Researcher: How does a binder grip a largely helical surface where greasy side chains lie among polar and charged ones? That is the problem at this site on an ABM domain-containing protein from Sordariales.

The target is: MPLNFIAMLYPKPDRVARVEEIARQVCESVHEKEPGVLKYQWFRAGGTDKPLIVVWETYLDQAAVDAHTSSPVMAWLVENDKKEENMAAPITVMPLEQFAGWENRS

The starting design, an 89-residue minibinder, is: GPFDIDLVILTARARTASGRELTIRVPAILDDPDDPDNFDPDDPDDPLPPPFVPAPGSNRPIVYYFFLPSPADAERALRRVERAIRRRP

Computed backbone of the complex, before any changes:
Amino acid sequence: MPLNFIAMLYPKPDRVARVEEIARQVCESVHEKEPGVLKYQWFRAGGTDKPLIVVWETYLDQAAVDAHTSSPVMAWLVENDKKEENMAAPITVMPLEQFAGWENRS
Amino acid sequence: GPFDIDLVILTARARTASGRELTIRVPAILDDPDDPDNFDPDDPDDPLPPPFVPAPGSNRPIVYYFFLPSPADAERALRRVERAIRRRP
């Protein structure tokens, strides 16, 4: 069963461009190396004084989630967070369960 | 590629005090032995890093990232995590 998550990133206002640069590279790596990640979309939210990035992630199954959370790109992100201190607050991740809606208008 | 990193991944299963069985995943980032932020698995006063904890009811592994200089240190860090899990309800 596909598994959905939303992640909330809270960049420092002066680090938003750096986080977006990292995000583009992460998206490319996930697309190339992790076929079990079915959707991986990063959205700008919030304002200039309190930026927020929202990430919508869909995984094929639990094995895909486990592979992602222990991947080299995730390890790099953990190290980068320690070294560059780009975030103003801890990243949060929330599982999502769809209860209504549609994907295609037709 | 752009995310080259020196990484060792260890996996184990451990049982909590209440008998729940959990999967532990330890991605250990191998780092400069002189980095003062490295975890010292032989120092009982060096606290475990906060884990990536799955949502309640999830069967995902609990994931602990460590910075440390060697795979031998990573094995000892895993033993510390196993002991901590055994004390969970």

Modeller: It has to cover nonpolar surface without stranding polar groups away from water. Every structure and change in binding here is a prediction, with no measurement behind it.

Researcher: In the first round, does alanine in place of the binder's Arg60 improve binding?

Modeller: Yes, it is a predicted improvement, and becomes the current lead. The loop arginine lies against the target's Phe5, Gln62 and Val65, while alanine keeps only Gln62. Perhaps confining a long, charged side chain costs more than those contacts return.

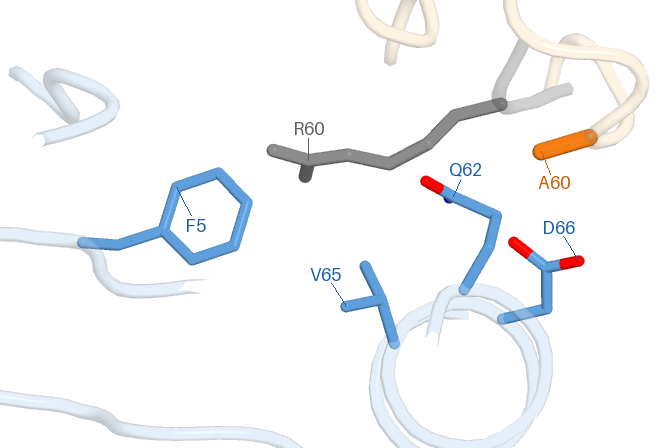
Alanine (orange) in place of the binder's Arg60 (gray), with target residues Phe5, Gln62, Val65 and Asp66 in blue. Here and below, any dashes link polar atoms that lie close in one sampled model; the text counts only contacts that most of the models share.

Researcher: Is the design with histidine in place of Phe3 predicted to bind better?

Modeller: No, far worse. From its binder loop, Phe3 nestles against the target's Gln25, Val26, Ser29, Val73 and Trp76. With histidine, the binder cannot be placed reliably. A smaller, more polar ring probably suits the valines and tryptophan poorly.

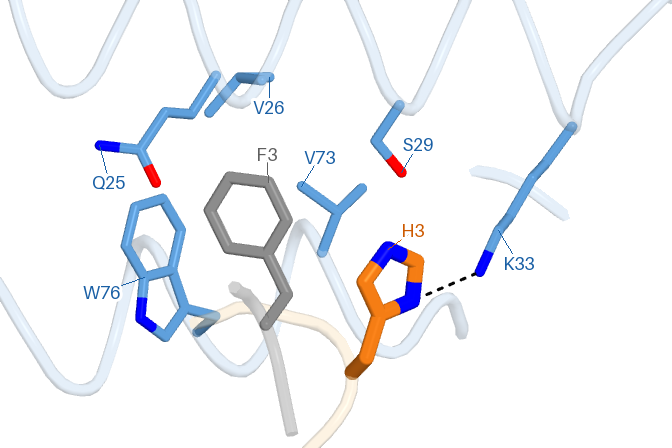
Histidine in place of Phe3, with target residues including Val26, Val73 and Trp76.

Researcher: Suppose the binder has glycine in place of Ala60. Is that an upgrade?

Modeller: More of a wash in the predictions, so alanine stays. Glycine only grazes the target's Gln62 and Asp66. Elsewhere, the binder's Ser58 picks up Gln62, and its Val63 loses the target's Thr69. The alanine methyl seems to contribute little, which fits the earlier gain coming from removing arginine.

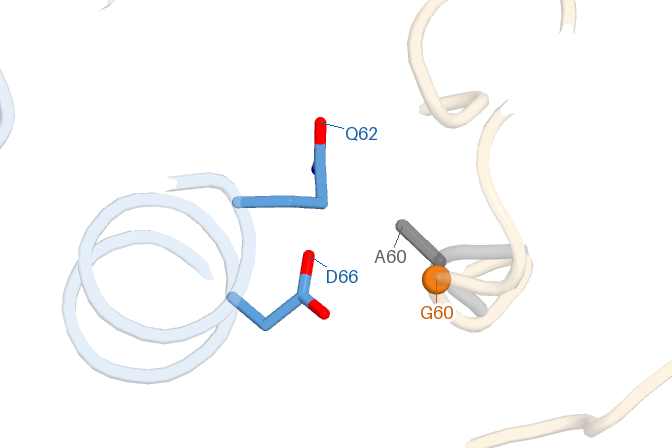
Glycine in place of Ala60, with the target's Gln62 and Asp66.

Researcher: Does isoleucine in place of Phe3 represent an improvement?

Modeller: No, a large predicted regression, with the binder's position left uncertain. Isoleucine is hydrophobic, so greasiness alone appears insufficient beside the target's Val26, Val73 and Trp76. It lacks phenylalanine's broad, flat face.

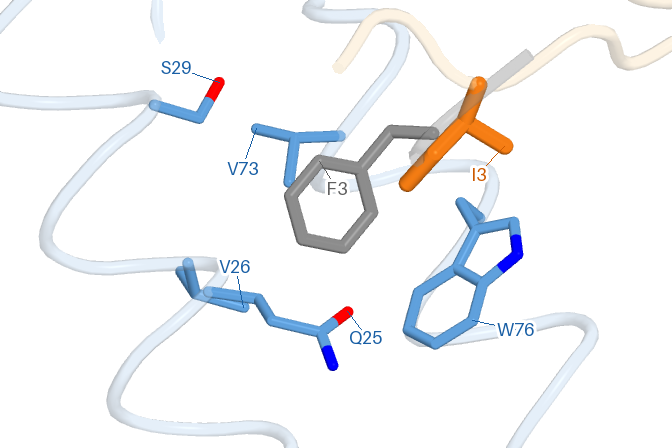
Isoleucine in place of Phe3, with the target's Gln25, Val26, Ser29, Val73 and Trp76.

Researcher: Is valine in place of Phe3 expected to make a better binder?

Modeller: No, it is predicted to be much worse, and no dependable arrangement emerges. Valine is shorter still, and probably cannot span the target patch from Val26 to Trp76. Together, the swaps here suggest a need for a ring that is both large and nonpolar.

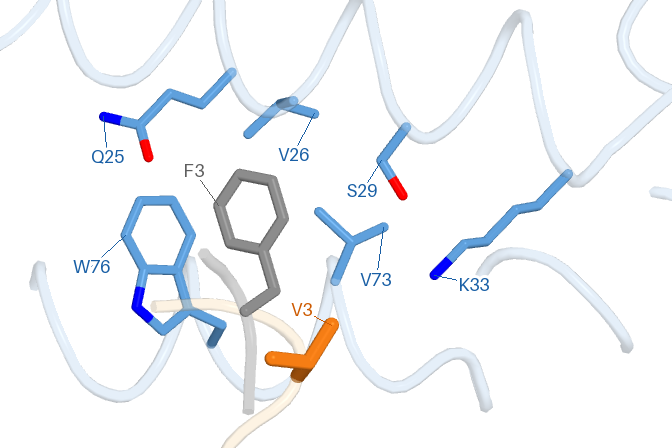
Valine in place of Phe3, with target residues including Val26, Ser29 and Trp76.

Researcher: Would tryptophan in place of Tyr65 be an upgrade?

Modeller: No, a steep predicted downgrade. Tyr65, on the binder's third strand, hydrogen-bonds to the backbone of the target's Thr69 and rests against Met74, Ala75 and Val78. How the variant docks is unclear. Tryptophan can donate a hydrogen bond too, but its wider ring and differently placed donor may not fit.

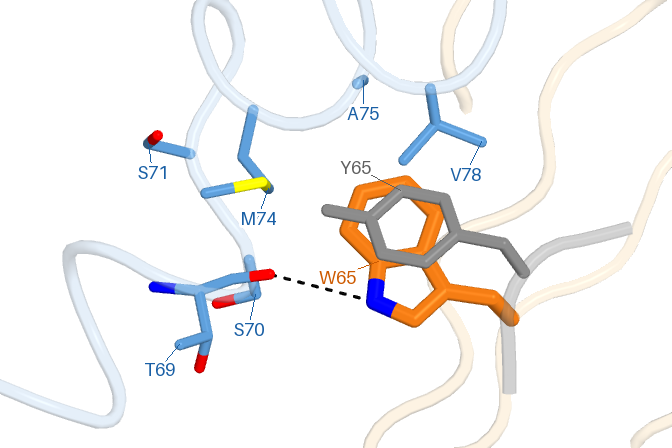
Tryptophan in place of Tyr65, with target residues including Thr69, Met74, Ala75 and Val78.

Researcher: Does leucine in place of Tyr65 improve binding?

Modeller: No, computed binding falls sharply, with no trustworthy placement. Leucine could offer nonpolar surface to the target's Met74 and Val78, but it has less reach and no hydroxyl for the Thr69 backbone. Either loss could matter.

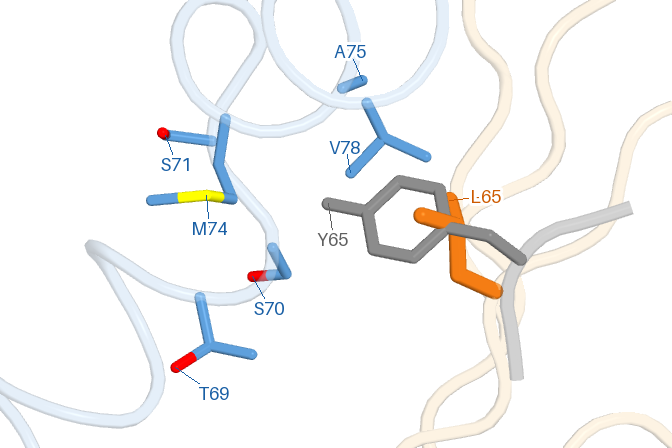
Leucine in place of Tyr65, with target residues including Thr69, Met74 and Val78.

Researcher: Is the binder predicted to do better with serine in place of Val63?

Modeller: No, worse. Val63, also on the third strand, touches the target's Thr69, and serine leaves the docking in doubt. That contact also disappears with glycine at position 60, at no evident cost, so the trouble may instead be serine's weaker tendency to form a strand.

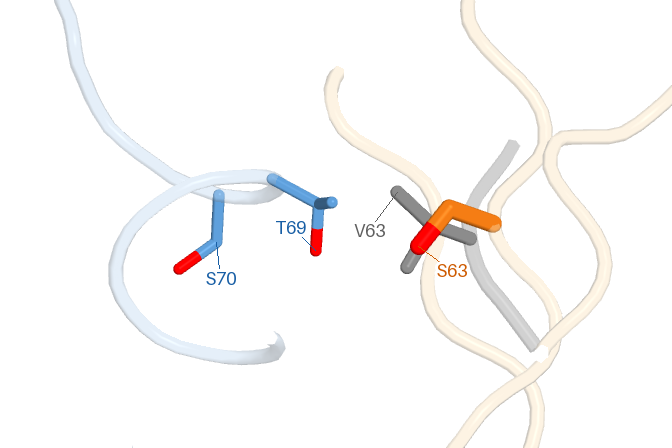
Serine in place of Val63, with the target's Thr69 and Ser70.

Researcher: Suppose the swap is leucine in place of Ile5. Would that be a step up?

Modeller: No, a big step down in predicted binding. Ile5 reaches from a binder loop to Pro72, Ala75, Trp76 and Glu79 on a target helix, whereas the leucine variant has no clear seating. The two side chains are isomers, so the position of the branch probably matters, for fit or for loop shape.

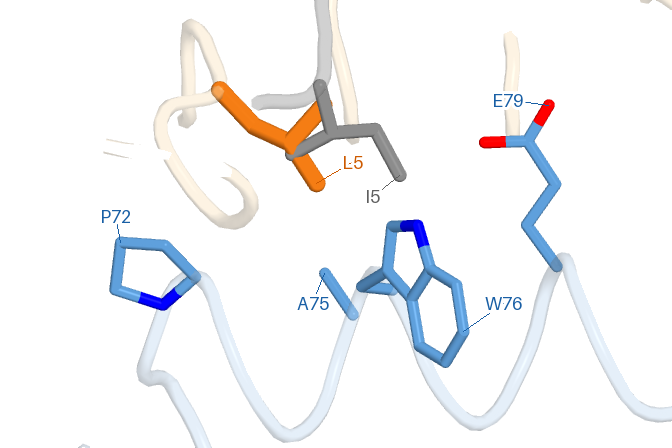
Leucine in place of Ile5, with the target's Pro72, Ala75, Trp76 and Glu79.

Researcher: Is valine in place of Ile9 an improvement?

Modeller: Yes, modelled binding improves, and Val9 joins Ala60 in the current lead. On the binder's first strand, isoleucine only brushes the target's Ser70, while valine settles against it. Trimming a carbon while keeping a strand-friendly branch may ease the fit, although the binder's Val63 and Tyr65 lose touch with the target's Thr69 and Ala75, respectively.

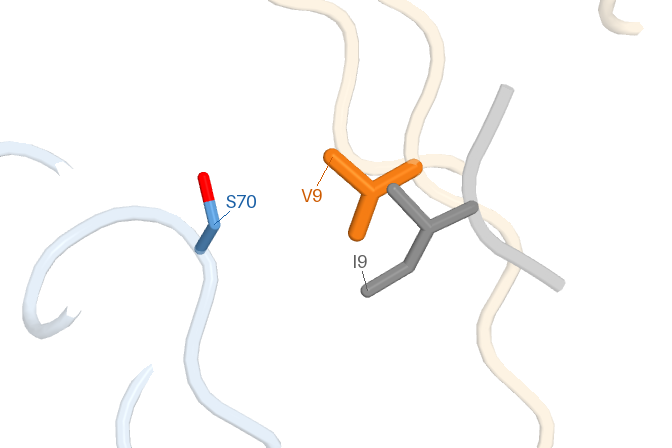
Valine in place of Ile9, with the target's Ser70.

Researcher: Is glutamate in place of Ala55 predicted to bind better?

Modeller: No, about the same, so it is not kept. The longer loop residue makes fuller contact with the target's Pro95, and the binder's Arg25 gains a hydrogen bond to the target's Ser70. The cost of drawing a carboxylate partly out of water may offset those gains.

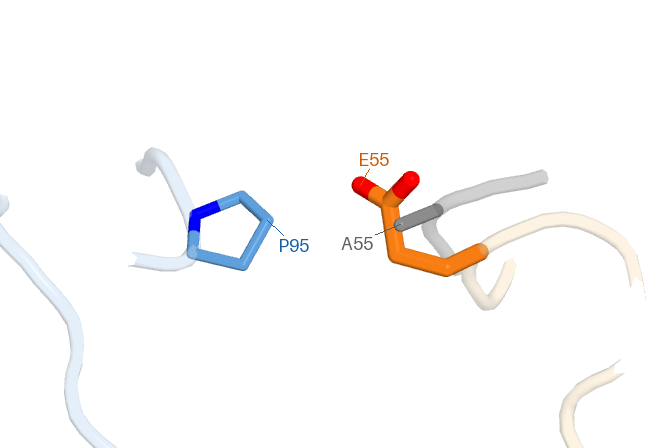
Glutamate in place of Ala55, with the target's Pro95.

Researcher: Would histidine in place of Tyr65 upgrade the binder?

Modeller: No, it is a predicted downgrade. Histidine touches the target's Ala75 and Val78, but gives up Met74 and the hydrogen bond to Thr69. New contacts from the binder's Leu7 and Phe52 to the target's Pro72 and Met74 do not make up the difference. The shorter ring seems only a partial substitute.

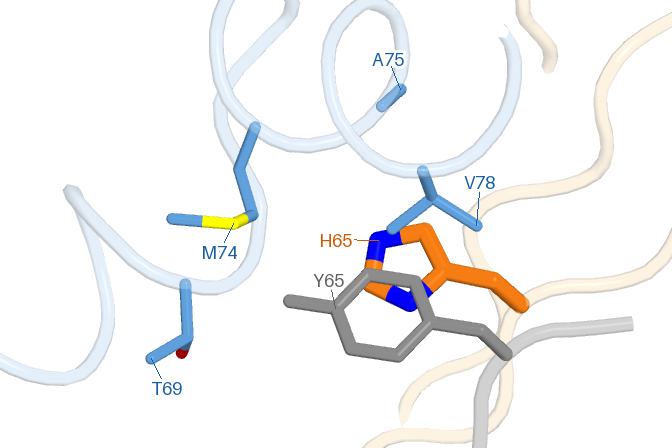
Histidine in place of Tyr65, with the target's Thr69, Met74, Ala75 and Val78.

Researcher: Does proline in place of Val53 bring an improvement?

Modeller: Yes, predicted binding improves, and Pro53 is carried into the current lead. Neither residue keeps a steady hold on the target in this round, so contacts do not explain it. Proline restricts the backbone and might steady this binder loop in a useful shape.

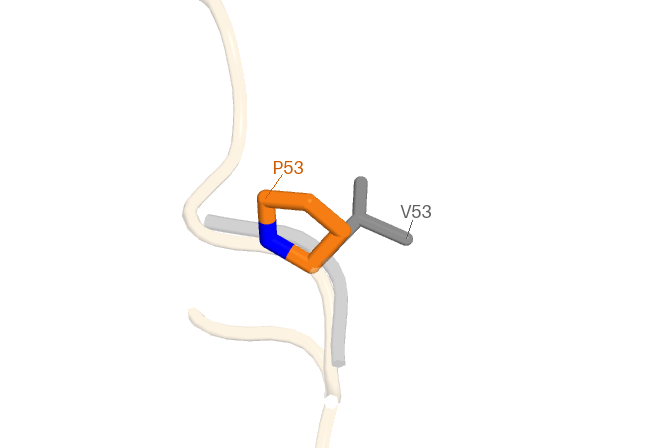
Proline in place of Val53, with no target residue near enough to be drawn.

Researcher: Is proline in place of Tyr65 expected to be better?

Modeller: No, it is predicted to be far worse, and the bound arrangement is uncertain. Proline has neither the aromatic ring that meets the target's Val78 nor the hydroxyl for Thr69. It also lacks a backbone amide hydrogen, so it may disrupt the binder's strand.

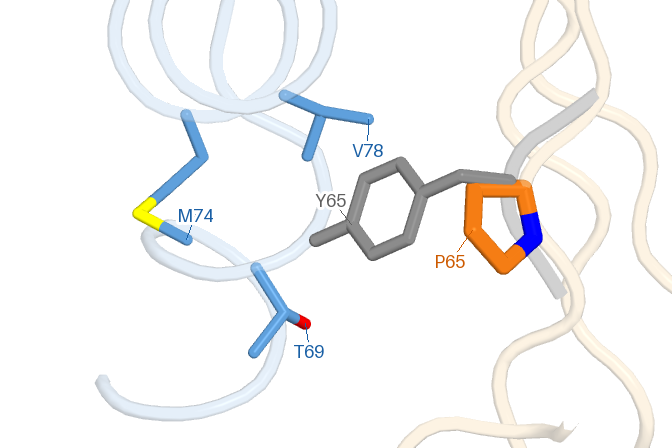
Proline in place of Tyr65, laid onto the earlier design's pose, with the target's Thr69, Met74 and Val78.

Researcher: Suppose there is glutamate in place of Arg25. Is that an upgrade?

Modeller: No, a severe computed downgrade. In the current lead, Arg25 on the binder's second strand just skims the target's Asp66 and Ser70. The variant cannot be positioned with confidence, but repulsion between glutamate and Asp66 is a plausible cause. Charge can matter even where contact is light.

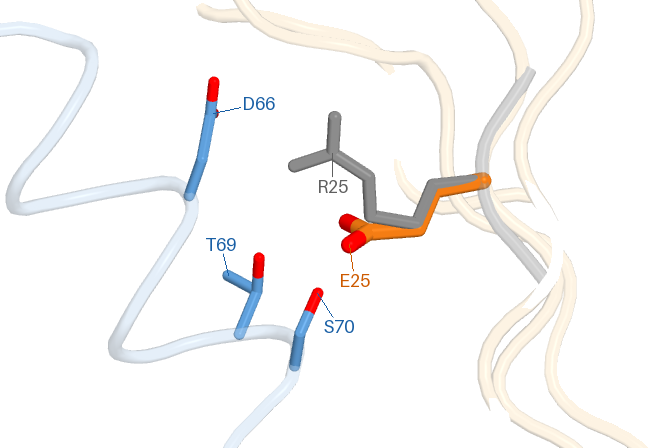
Glutamate in place of Arg25, laid onto the earlier design's pose, with the target's Asp66, Thr69 and Ser70.

Researcher: Does isoleucine in place of Pro27 improve binding?

Modeller: Yes, the predicted improvement is large, and this becomes the current lead. Proline, on the second strand, hardly reaches the target's Thr69, while isoleucine sits against Ser70. It also restores a backbone amide hydrogen and favors strands, so a better-formed sheet may contribute.

Contacts shift elsewhere too. The binder's Leu7 moves from the target's Ala75 to Pro72, and its Phe52 gains the target's Val93. Its Asp31 loses a salt bridge with the target's Lys82 and comes against Glu79, while its Asp37 also leaves Lys82.

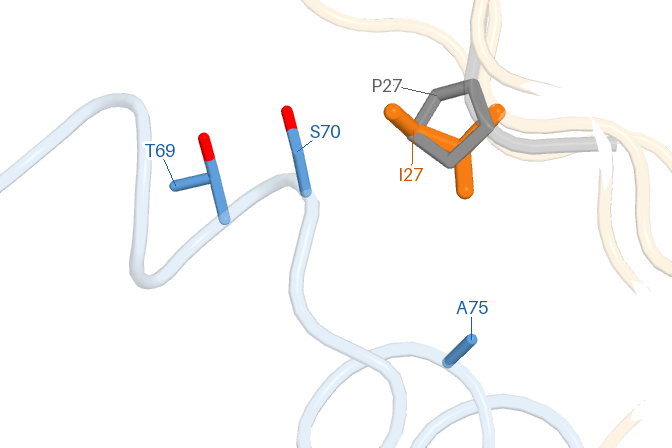
Isoleucine in place of Pro27, with the target's Thr69, Ser70 and Ala75.

Researcher: Which design comes out best overall?

Modeller: The one carrying Val9, Ile27, Pro53 and Ala60. It is predicted to bind far better than the start, and its interface is modelled with confidence.

Its sequence is: GPFDIDLVVLTARARTASGRELTIRVIAILDDPDDPDNFDPDDPDDPLPPPFPPAPGSNAPIVYYFFLPSPADAERALRRVERAIRRRP

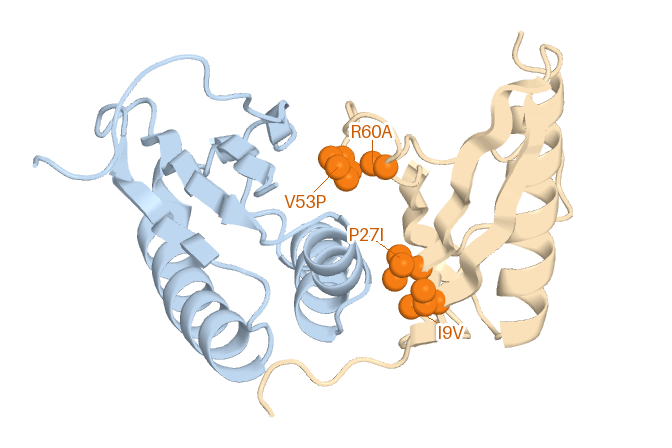
The whole final complex, with the target pale blue, the binder pale orange and side chains that differ from the start as orange spheres.

Researcher: What does this target want from a binder?

Modeller: The predictions favor closely fitted anchors: a large nonpolar ring at Phe3 against the target's Val26, Val73 and Trp76, isoleucine's shape at position 5 against its Pro72, Ala75 and Trp76, and Tyr65 with a ring for its Met74 and Val78 and a hydroxyl for its Thr69 backbone. The binder's Ile29, Phe52 and Phe67 extend the nonpolar contact, though no swap tests them.

Around those anchors, the predictions favor strand-forming valine or isoleucine at binder positions 9, 27 and 63, proline at 53 and a small residue at 60. They also favor keeping Arg25, which forms a salt bridge with the target's Asp66 in the final model. They argue against reshaping the anchors, even conservatively, putting serine at 63, or placing an acid at 25 near Asp66. Extra contacts alone are no guarantee of better predicted binding.